Mutating an antibody against a Micromonospora BON domain protein

The target is a BON domain-containing protein from Micromonospora, possibly a single domain of it: MVLPWPFPDDDARPSEPSPTPPGNDDRRIAAEVTQRLNGNRLTRRQRIVVEVQNRVVILGGTVESPDVRLTAGELAWGVHGVADVCNTLRLTNRQRPRR

The starting antibody Fv has these heavy (H:) and light (L:) chains, each numbered sequentially: VH: QVQLQQSDAELVKPGASVKISCKASGYDFTLHSIHWAKQKPEQGLEWIGYIDLVLDFIKYNEKFKGKATLTADKSSSTAYMQLNSLTSEDSAVYFCKRERPDHWGQGTTLTVSS VL: DIQMTQSPASLSVSVGETVTITCRASENINKFLAWYQQKQGKSPQLLVYAADILADGVPSRFSGSGSGTQYSLKINSLQSEDFGSYYCQHDYSYPWTFGGGTRLEIK

Co-folded model of the target and the binder:
């Protein structure tokens, strides 16, 4: 039973224009992808940068292993509204063979 | 229009090797991975492994280490899978697939017969 | 390896009926689950990914659901083109594994 609800700032806030589709979808997708990456044990401590443009998720940065890169791509695809994923993640230098 | 075109069906003798090709078109081959799967008649599907063309990295399902060798030629946008020391247990349809969004090759039937 | 237990193995149903196919994973796969349709002699075609997202071009009579270890594919108002084989697959960790398949036949 949860009754202390809603809080004054919810009720008292001036109505802003609702976020509209182009920017709203991309911002929501970016937030959800980031949340999924932070909640997954393989990806949460990685240096992954998420950008979203026109529902295309761009994953950049470095990861410790190829399995992490694969998982990050799948996490991004699992967000509603994603049209494509550009997975440009690379391995950190410690994961690559030395020359 | 992404397309993965696989090489033709093969009929081979036990003990031989075969190399199945998967030619990609309609996208930047070097920015994706190619996955390979095996389907035996009246059995399910199994993943063999993948080649990640961004990282130049290959991952195998442990069941197929030593049996399968994955390679790619970026200049021809073609992935390859070689199967060695063939037995009748290797008779199957083999598929290549690009990572999402999904695109599958049409399949290559391998028949290993004495 | 994560095991996918798919049921039923086969169904015989009539056009217009509603069917549900289930998959159970041997451990939590956190909605990393896809459903494929395969017609005889063809490659698999993606229907659903991430447990509940319809792939492009898939009719809305298909729907996926589930979380944790339990997942379902539902087909409402079954059409003649829906007969064939169905597979679930997790993509939570490598190796990815498929369920044993469900063969959907005309009654």
């Amino acid at each position: 039973m949860v009754l202390p609800w809603p809080f004054p700032d919810d009720d008292a806030r001036p109505s802003e224009p609702s976020p509209t589709p182009p920017g709203n979808d991309d911002r929501r997708i970016a937030a959800e992808v980031t949340q999924r990456l932070n909640g997954n044990r393989l990806t949460r401590r990685q240096r992954i940068v998420v950008e979203v443009q026109n529902r295309v998720v761009i994953l950049g940065g470095t990861v410790e292993s190829p399995d992490v890169r694969l998982t990050a791509g799948e996490l991004a695809w699992g967000v509603h509204g994603v049209a494509d994923v550009c997975n440009t993640l690379r391995l950190t230098n410690r994961q690559r063979p030395r020359r | 229009q992404v397309q993965l075109q696989q090489s033709d069906a093969e009929l081979v003798k036990p003990g031989a090797s075969v190399k199945i090709s998967c030619k990609a078109s309609g996208y930047d081959f070097t920015l994706h991975s190619i996955h390979w799967a095996k389907q035996k008649p009246e059995q399910g599907l199994e993943w063999i492994g993948y080649i990640d063309l961004v990282l130049d990295f290959i991952k195998y399902n442990e069941k197929f280490k030593g049996k399968a060798t994955l390679t790619a030629d970026k200049s021809s946008s073609t992935a390859y899978m070689q199967l060695n020391s063939l037995t009748s247990e290797d008779s199957a349809v083999y598929f290549c697939k690009r990572e999402r969004p999904d695109h599958w090759g049409q399949g290559t039937t391998l028949t290993v017969s004495s | 390896d994560i095991q996918m237990t798919q049921s039923p193995a086969s169904l015989s149903v009539s056009v217009g009926e509603t069917v549900t196919i289930t998959c159970r994973a041997s451990e939590n796969i956190n909605k990393f689950l896809a459903w494929y349709q395969q017609k005889q002699g063809k490659s698999p075609q993606l229907l659903v990914y991430a447990a509940d997202i319809l792939a492009d071009g898939v009719p809305s009579r298909f729907s996926g659901s589930g979380s944790g270890t339990q997942y379902s594919l539902k087909i409402n108002s079954l059409q003649s083109e829906d007969f064939g084989s169905y597979y679930c697959q997790h993509d939570y960790s490598y190796p990815w594994t498929f369920g044993g398949g469900t063969r959907l036949e005309i009654k």

All the structures and binding effects described here come from computation, and none has been measured.

The first mutant is H:R100->F, and incorporating it is predicted to reduce affinity. In the parent sequence, H:R100 sits in CDR-H3, where it forms a salt bridge with the target's E74 and packs against the target's W77. Phenylalanine could in principle stack on a tryptophan, but it has no charge to offer a glutamate. The mutant has no reliable modelled pose, so its contacts are unknown, though losing the salt bridge is a likely cost. We keep the arginine.

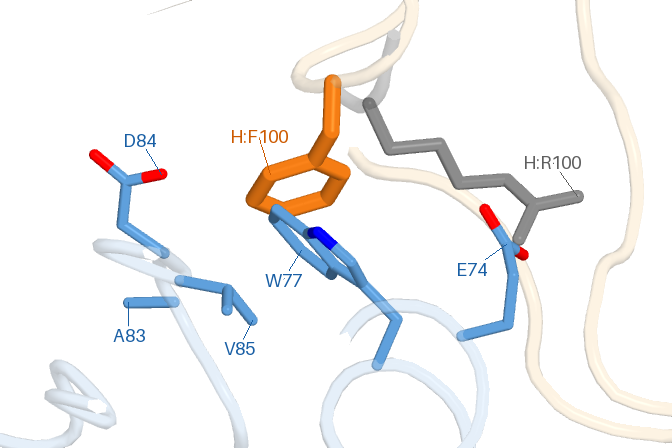
H:R100->F overlaid on the parent's pose near target E74 and W77, with the old side chain in gray, the new one in orange and target residues in blue. In every panel, a dashed line is a polar contact in that particular model; the text counts only contacts that most of the models share.

Next is L:I53->V, which our model estimates to diminish binding. L:I53, in CDR-L2, rests against G78 at the end of a target helix and H80 in the loop that follows. Valine keeps the branched, hydrophobic character but is one carbon shorter. Glycine has no side chain to meet a partner halfway, so that extra reach may matter. This is only an inference, since the mutant cannot be placed on the target with confidence.

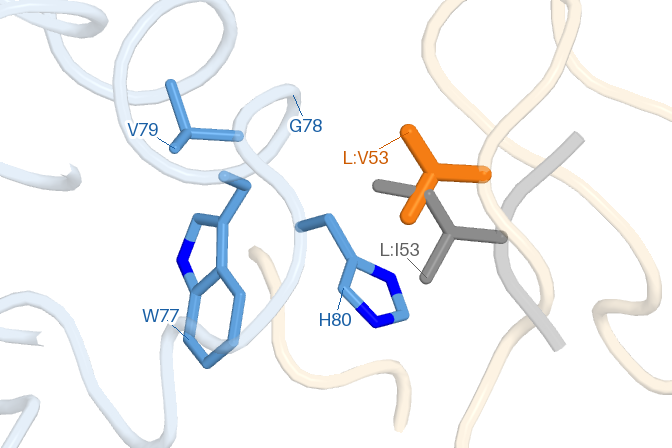
L:I53->V beside target residues W77, G78, V79 and H80.

Between the parent sequence and the L:Y49->W mutant, the better predicted binder is the parent. L:Y49 is a framework residue just before CDR-L2, and it lies against the target's W77. Tryptophan is also aromatic, but its double ring is bulkier and it lacks tyrosine's hydroxyl. The mutant's binding mode is uncertain. One plausible reading is that the space beside W77 suits a single ring better.

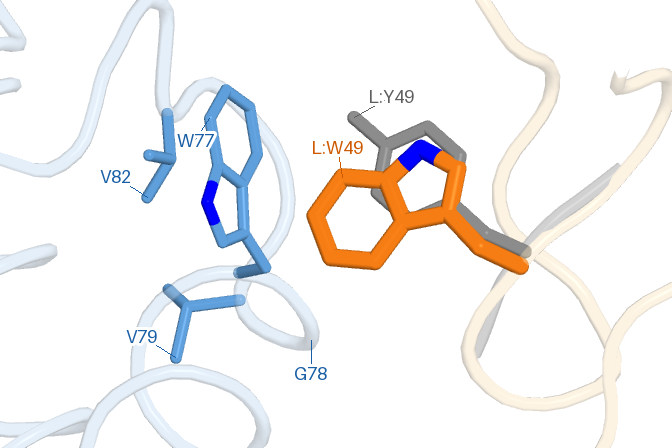
L:Y49->W overlaid on the parent's pose, with target W77, G78, V79 and V82.

Introducing H:P101->F is expected to lower affinity. H:P101 is another residue that touches the target's W77, this time from CDR-H3. Proline's compact ring often sits well against an aromatic face, and it also restricts the backbone of its loop. Phenylalanine gives up that restraint and needs much more room. Either could matter, and no trustworthy pose emerges to separate the two explanations.

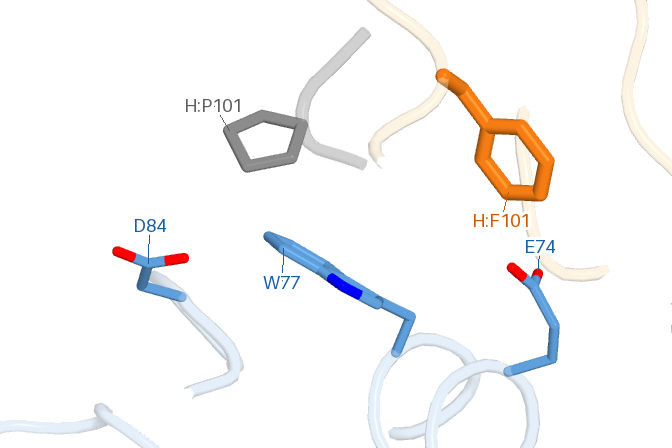
H:P101->F overlaid on the parent's pose, with target E74, W77 and D84.

Our model estimates that H:Y50->T weakens binding. At the start of CDR-H2, the ring of H:Y50 covers the target's L70, a hydrophobic side chain on the helix that L:W96 also touches. Threonine is much shorter and more polar, and it would probably leave part of the leucine uncovered. The prediction does not settle on a pose that could confirm this, and the tyrosine stays.

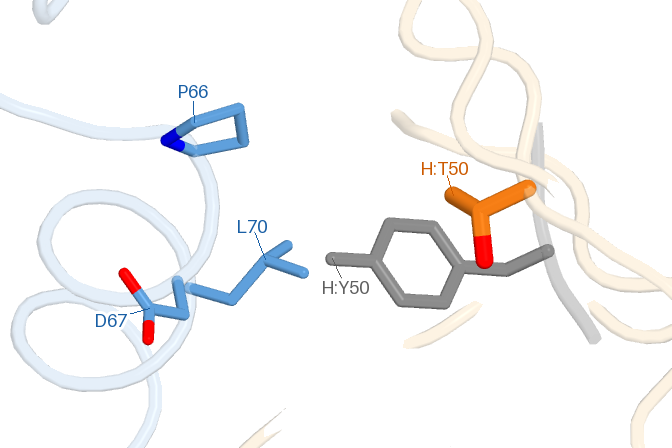
H:Y50->T with target residues P66, D67 and L70.

Comparing the L:D91->E mutant with the parent sequence, the prediction favors the parent. L:D91, in CDR-L3, presses against the target's E74, which puts two negative charges close together. Glutamate keeps the charge and adds a methylene, so it preserves the likely repulsion and may push the acid even nearer. Where the longer side chain ends up is unclear, because the modelled complex is unreliable.

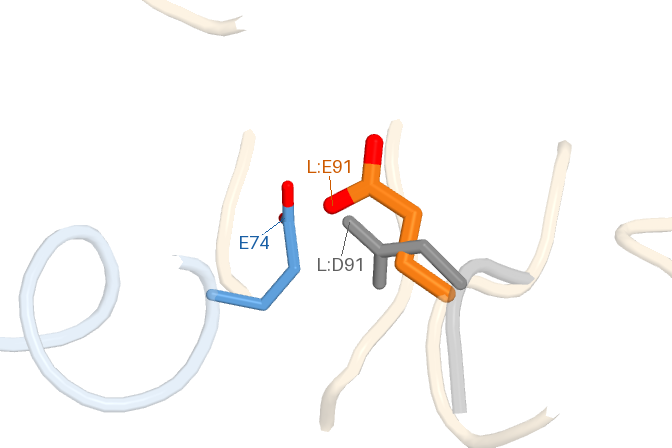
L:D91->E overlaid on the parent's pose, next to target E74.

Incorporating H:F57->D is predicted to reduce affinity. H:F57 in CDR-H2 lies on the target's P66, the sort of ring-against-ring contact that buries nonpolar surface on both sides. Aspartate is small, charged and costly to pull out of water, which makes it a poor partner for proline. The target's neighboring D67 might repel it too, although the mutant gives no dependable structure in which to check.

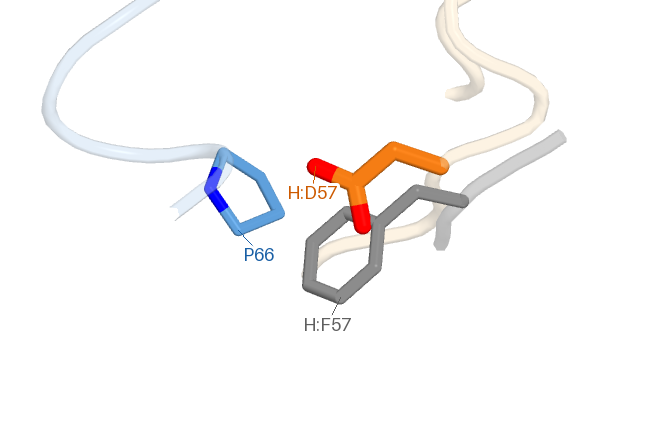
H:F57->D overlaid on the parent's pose, next to target P66.

For L:D91->S, our model estimates a boost in binding. The aspartate brought a like charge up against the target's E74, whereas the small, neutral serine only grazes that residue. Predicted binding therefore improves even as contact shrinks, which suggests that the repulsion cost more than the packing was worth. It also fits the result with glutamate, which kept the charge. L:S91 becomes part of the parent sequence.

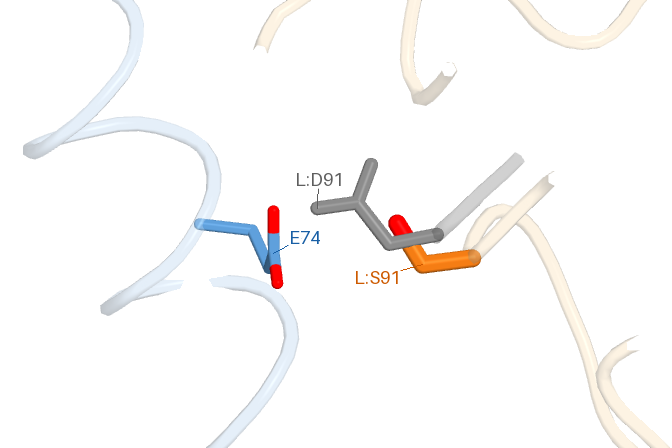
L:D91->S next to target E74.

Of the updated parent sequence and its H:D52->Y mutant, the parent is the better predicted binder by a wide margin. H:D52 in CDR-H2 makes a salt bridge with the target's R69, while H:V54 and H:L55 pack against the same arginine. Tyrosine removes the negative charge and puts a large ring into this closely occupied spot. No credible pose results, but the size of the drop suggests that R69 is best met by a small acid.

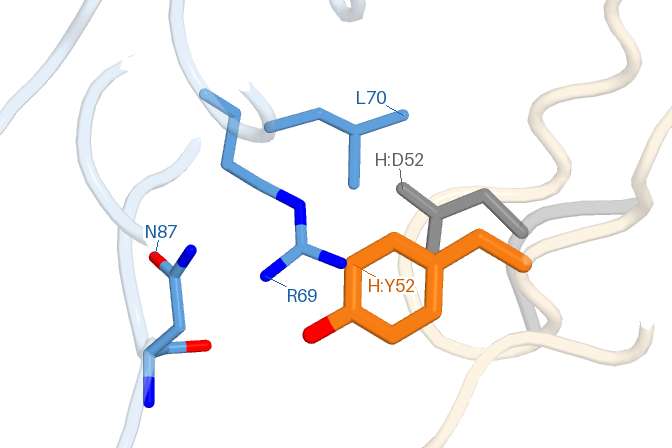
H:D52->Y overlaid on the parent's pose, with target R69, L70 and N87.

Adding L:I53->Q is expected to reduce affinity. Glutamine has the length that valine lacked, but it is flexible and ends in a polar amide. Its contacts cannot be read from the uncertain model, so we cannot say whether it reaches the target's G78 and H80 as isoleucine does. Taken together, the two substitutions suggest that this position needs both sufficient size and a nonpolar surface.

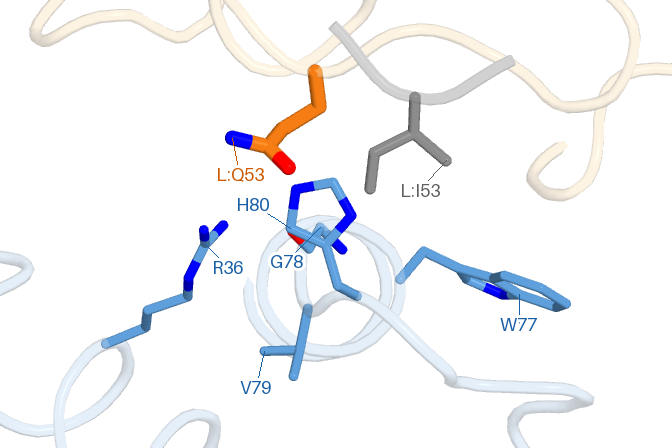
L:I53->Q with target R36, W77, G78, V79 and H80.

L:Y49->W comes up again, now alongside L:S91, and our model estimates that it diminishes binding sharply. As before, the tyrosine that leans on the target's W77 gives way to a larger ring system, and the complex can no longer be modelled with confidence. Relieving the charge conflict at E74 does not appear to make tryptophan any more welcome here. The contacts do not explain why the drop is larger this time.

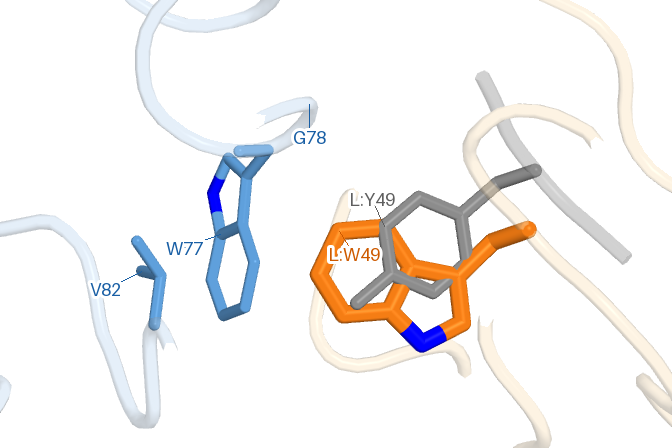
L:Y49->W with target W77, G78 and V82.

Set against the H:R100->P mutant, the parent sequence is predicted to be much the better binder. Proline has neither the charge to pair with the target's E74 nor the long side chain that arginine lays against W77. It would also sit directly before H:P101, and consecutive prolines could reshape this short CDR-H3. With the pose unresolved, that remains speculation. What proline shares with the earlier phenylalanine is the missing positive charge.

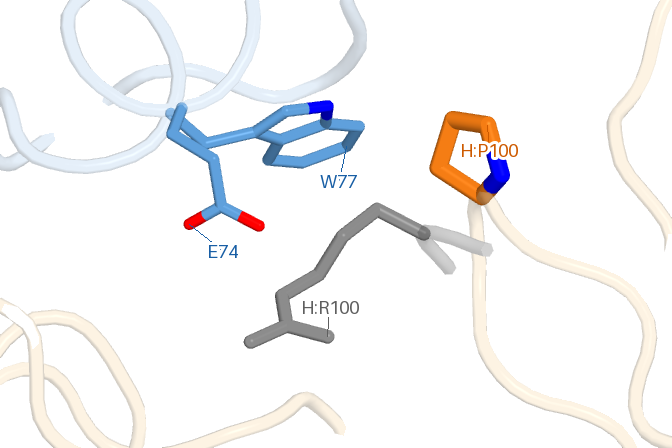
H:R100->P overlaid on the parent's pose, with target E74 and W77.

Incorporating L:S91->N is predicted to boost affinity. Serine made only glancing contact with the target's E74, while asparagine packs against it and forms a hydrogen bond. Asparagine is nearly the same size and shape as the original aspartate, but one oxygen is replaced by an NH2 group, turning a negative charge into a neutral donor. The series at this position thus suggests that removing the charge helps, and giving E74 a partner helps further. We carry L:N91 forward.

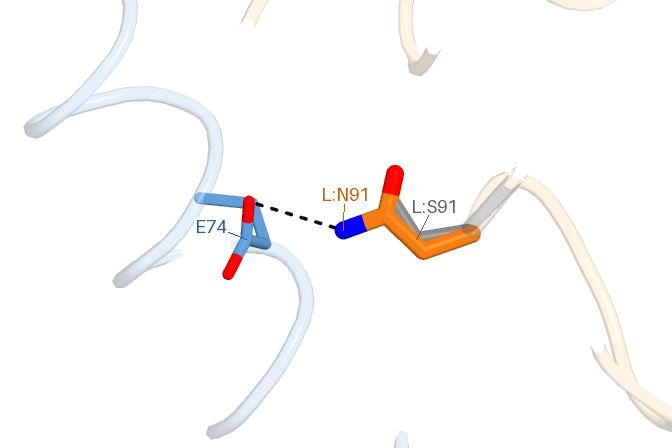
L:S91->N next to target E74.

Our model estimates that H:P101->M diminishes binding. Proline packed against the target's W77, but methionine finds no lasting contact with the target, and the antibody shifts its pose. H:L55 loses touch with R90 and L:I53 with G78, while H:F57 picks up the target's P97 and L:Y49 picks up G78. H:E99 also moves away from the like-charged E74, but these compensations seem insufficient. As with phenylalanine, the result suggests that proline's compact, rigid shape helps to seat the antibody at W77, so it stays.

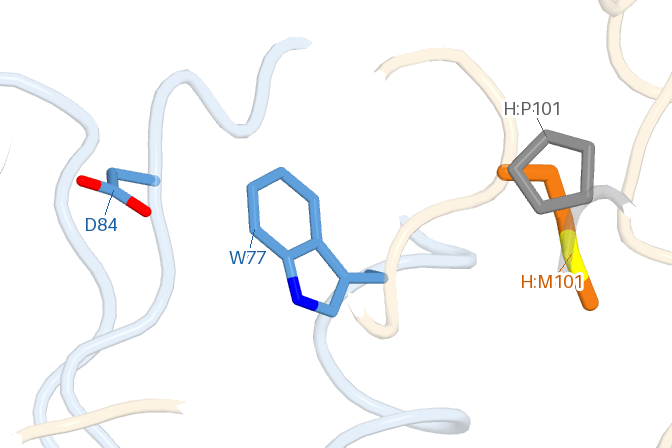
H:P101->M with target W77 and D84.

Of the parent sequence and the H:R100->I mutant, the parent is expected to bind far better. Isoleucine offers hydrophobic surface, but it is short and cannot replace the salt bridge to the target's E74. It yields no convincing pose. Aromatic, cyclic and branched replacements have all lowered predicted binding here, which points to the arginine's charge, probably together with its reach along W77, as the feature that matters.

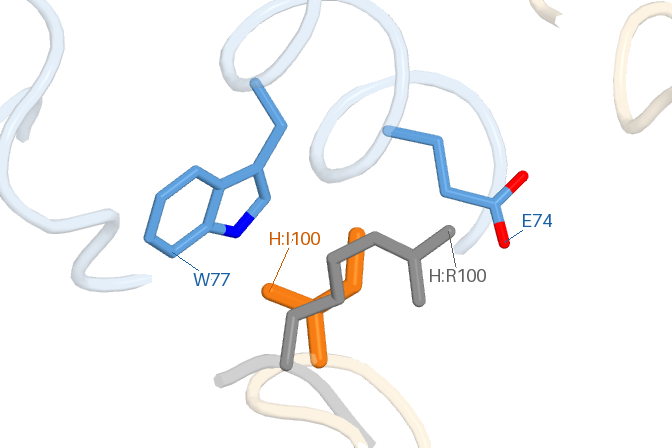
H:R100->I with target E74 and W77.

Incorporating H:S33->Y is predicted to raise affinity substantially. The serine in CDR-H1 had no consistent contact with the target, whereas tyrosine reaches L70 and joins H:Y50 and L:W96 around it. Burying more of this leucine is a plausible source of the gain, and would mirror the loss seen when H:Y50 was shortened. The partner of the target's D67 also changes: its salt bridge with H:K59 disappears and a hydrogen bond with L:Y94 forms. The contacts alone cannot tell us how much that exchange contributes. H:Y33 is kept.

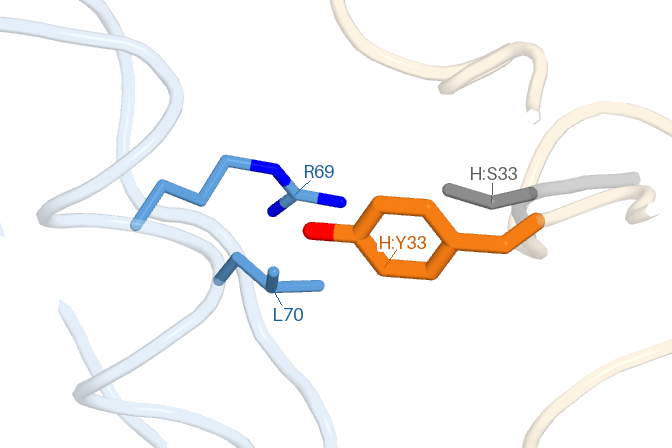
H:S33->Y with target R69 and L70.

The best design overall is H:S33->Y + L:D91->N, with the light-chain change reached by way of serine. It is predicted to bind far better than the starting antibody, and its interface is modelled with confidence.

Its sequence is: VH: QVQLQQSDAELVKPGASVKISCKASGYDFTLHYIHWAKQKPEQGLEWIGYIDLVLDFIKYNEKFKGKATLTADKSSSTAYMQLNSLTSEDSAVYFCKRERPDHWGQGTTLTVSS VL: DIQMTQSPASLSVSVGETVTITCRASENINKFLAWYQQKQGKSPQLLVYAADILADGVPSRFSGSGSGTQYSLKINSLQSEDFGSYYCQHNYSYPWTFGGGTRLEIK

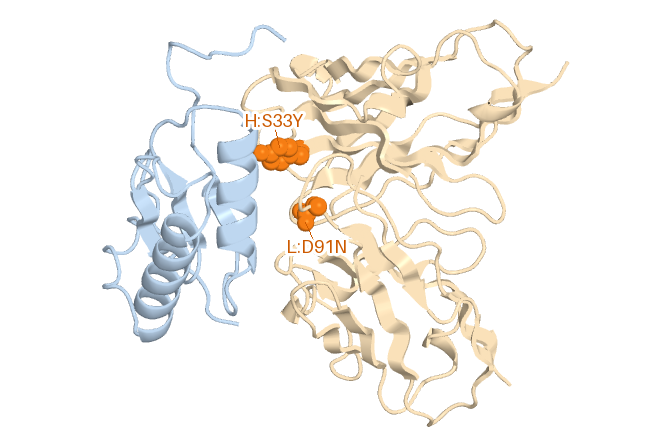
The whole final complex, with the target in pale blue, the antibody in pale orange and the side chains that differ from the start as orange spheres.

For this target, the predictions favor a binder that covers the helical stretch from P66 to G78, matching its nonpolar patches and its charges in turn. L70 is best surrounded by aromatic rings, supplied here by H:Y33, H:Y50 and L:W96, and P66 suits the ring of H:F57. W77 favors the compact H:P101 and the single ring of L:Y49. At the end of the helix, G78 and H80 suit a nonpolar side chain with the reach of L:I53.

Among the charged residues, R69 favors a small acid at H:D52. E74 favors the long, positive H:R100 together with a neutral hydrogen-bond donor at L:N91. The final model also has H:V54 against R69 with a backbone hydrogen bond to R90, H:L55 against P66, R69, R90 and L91, and L:F32 against E74 and L75. L:Y94 hydrogen-bonds to D67 and L:D52 to H80. None of these supporting antibody positions was mutated, and neither was H:E99, which still holds a like charge near E74.

The predictions argue against giving up the salt bridges to R69 or E74, placing an acid at L:91, swapping nonpolar contacts for shorter or more polar side chains, and adding bulk beside W77. They favor keeping those close fits, replacing the acid that presses on E74 with a neutral donor, and extending an unused position to cover L70.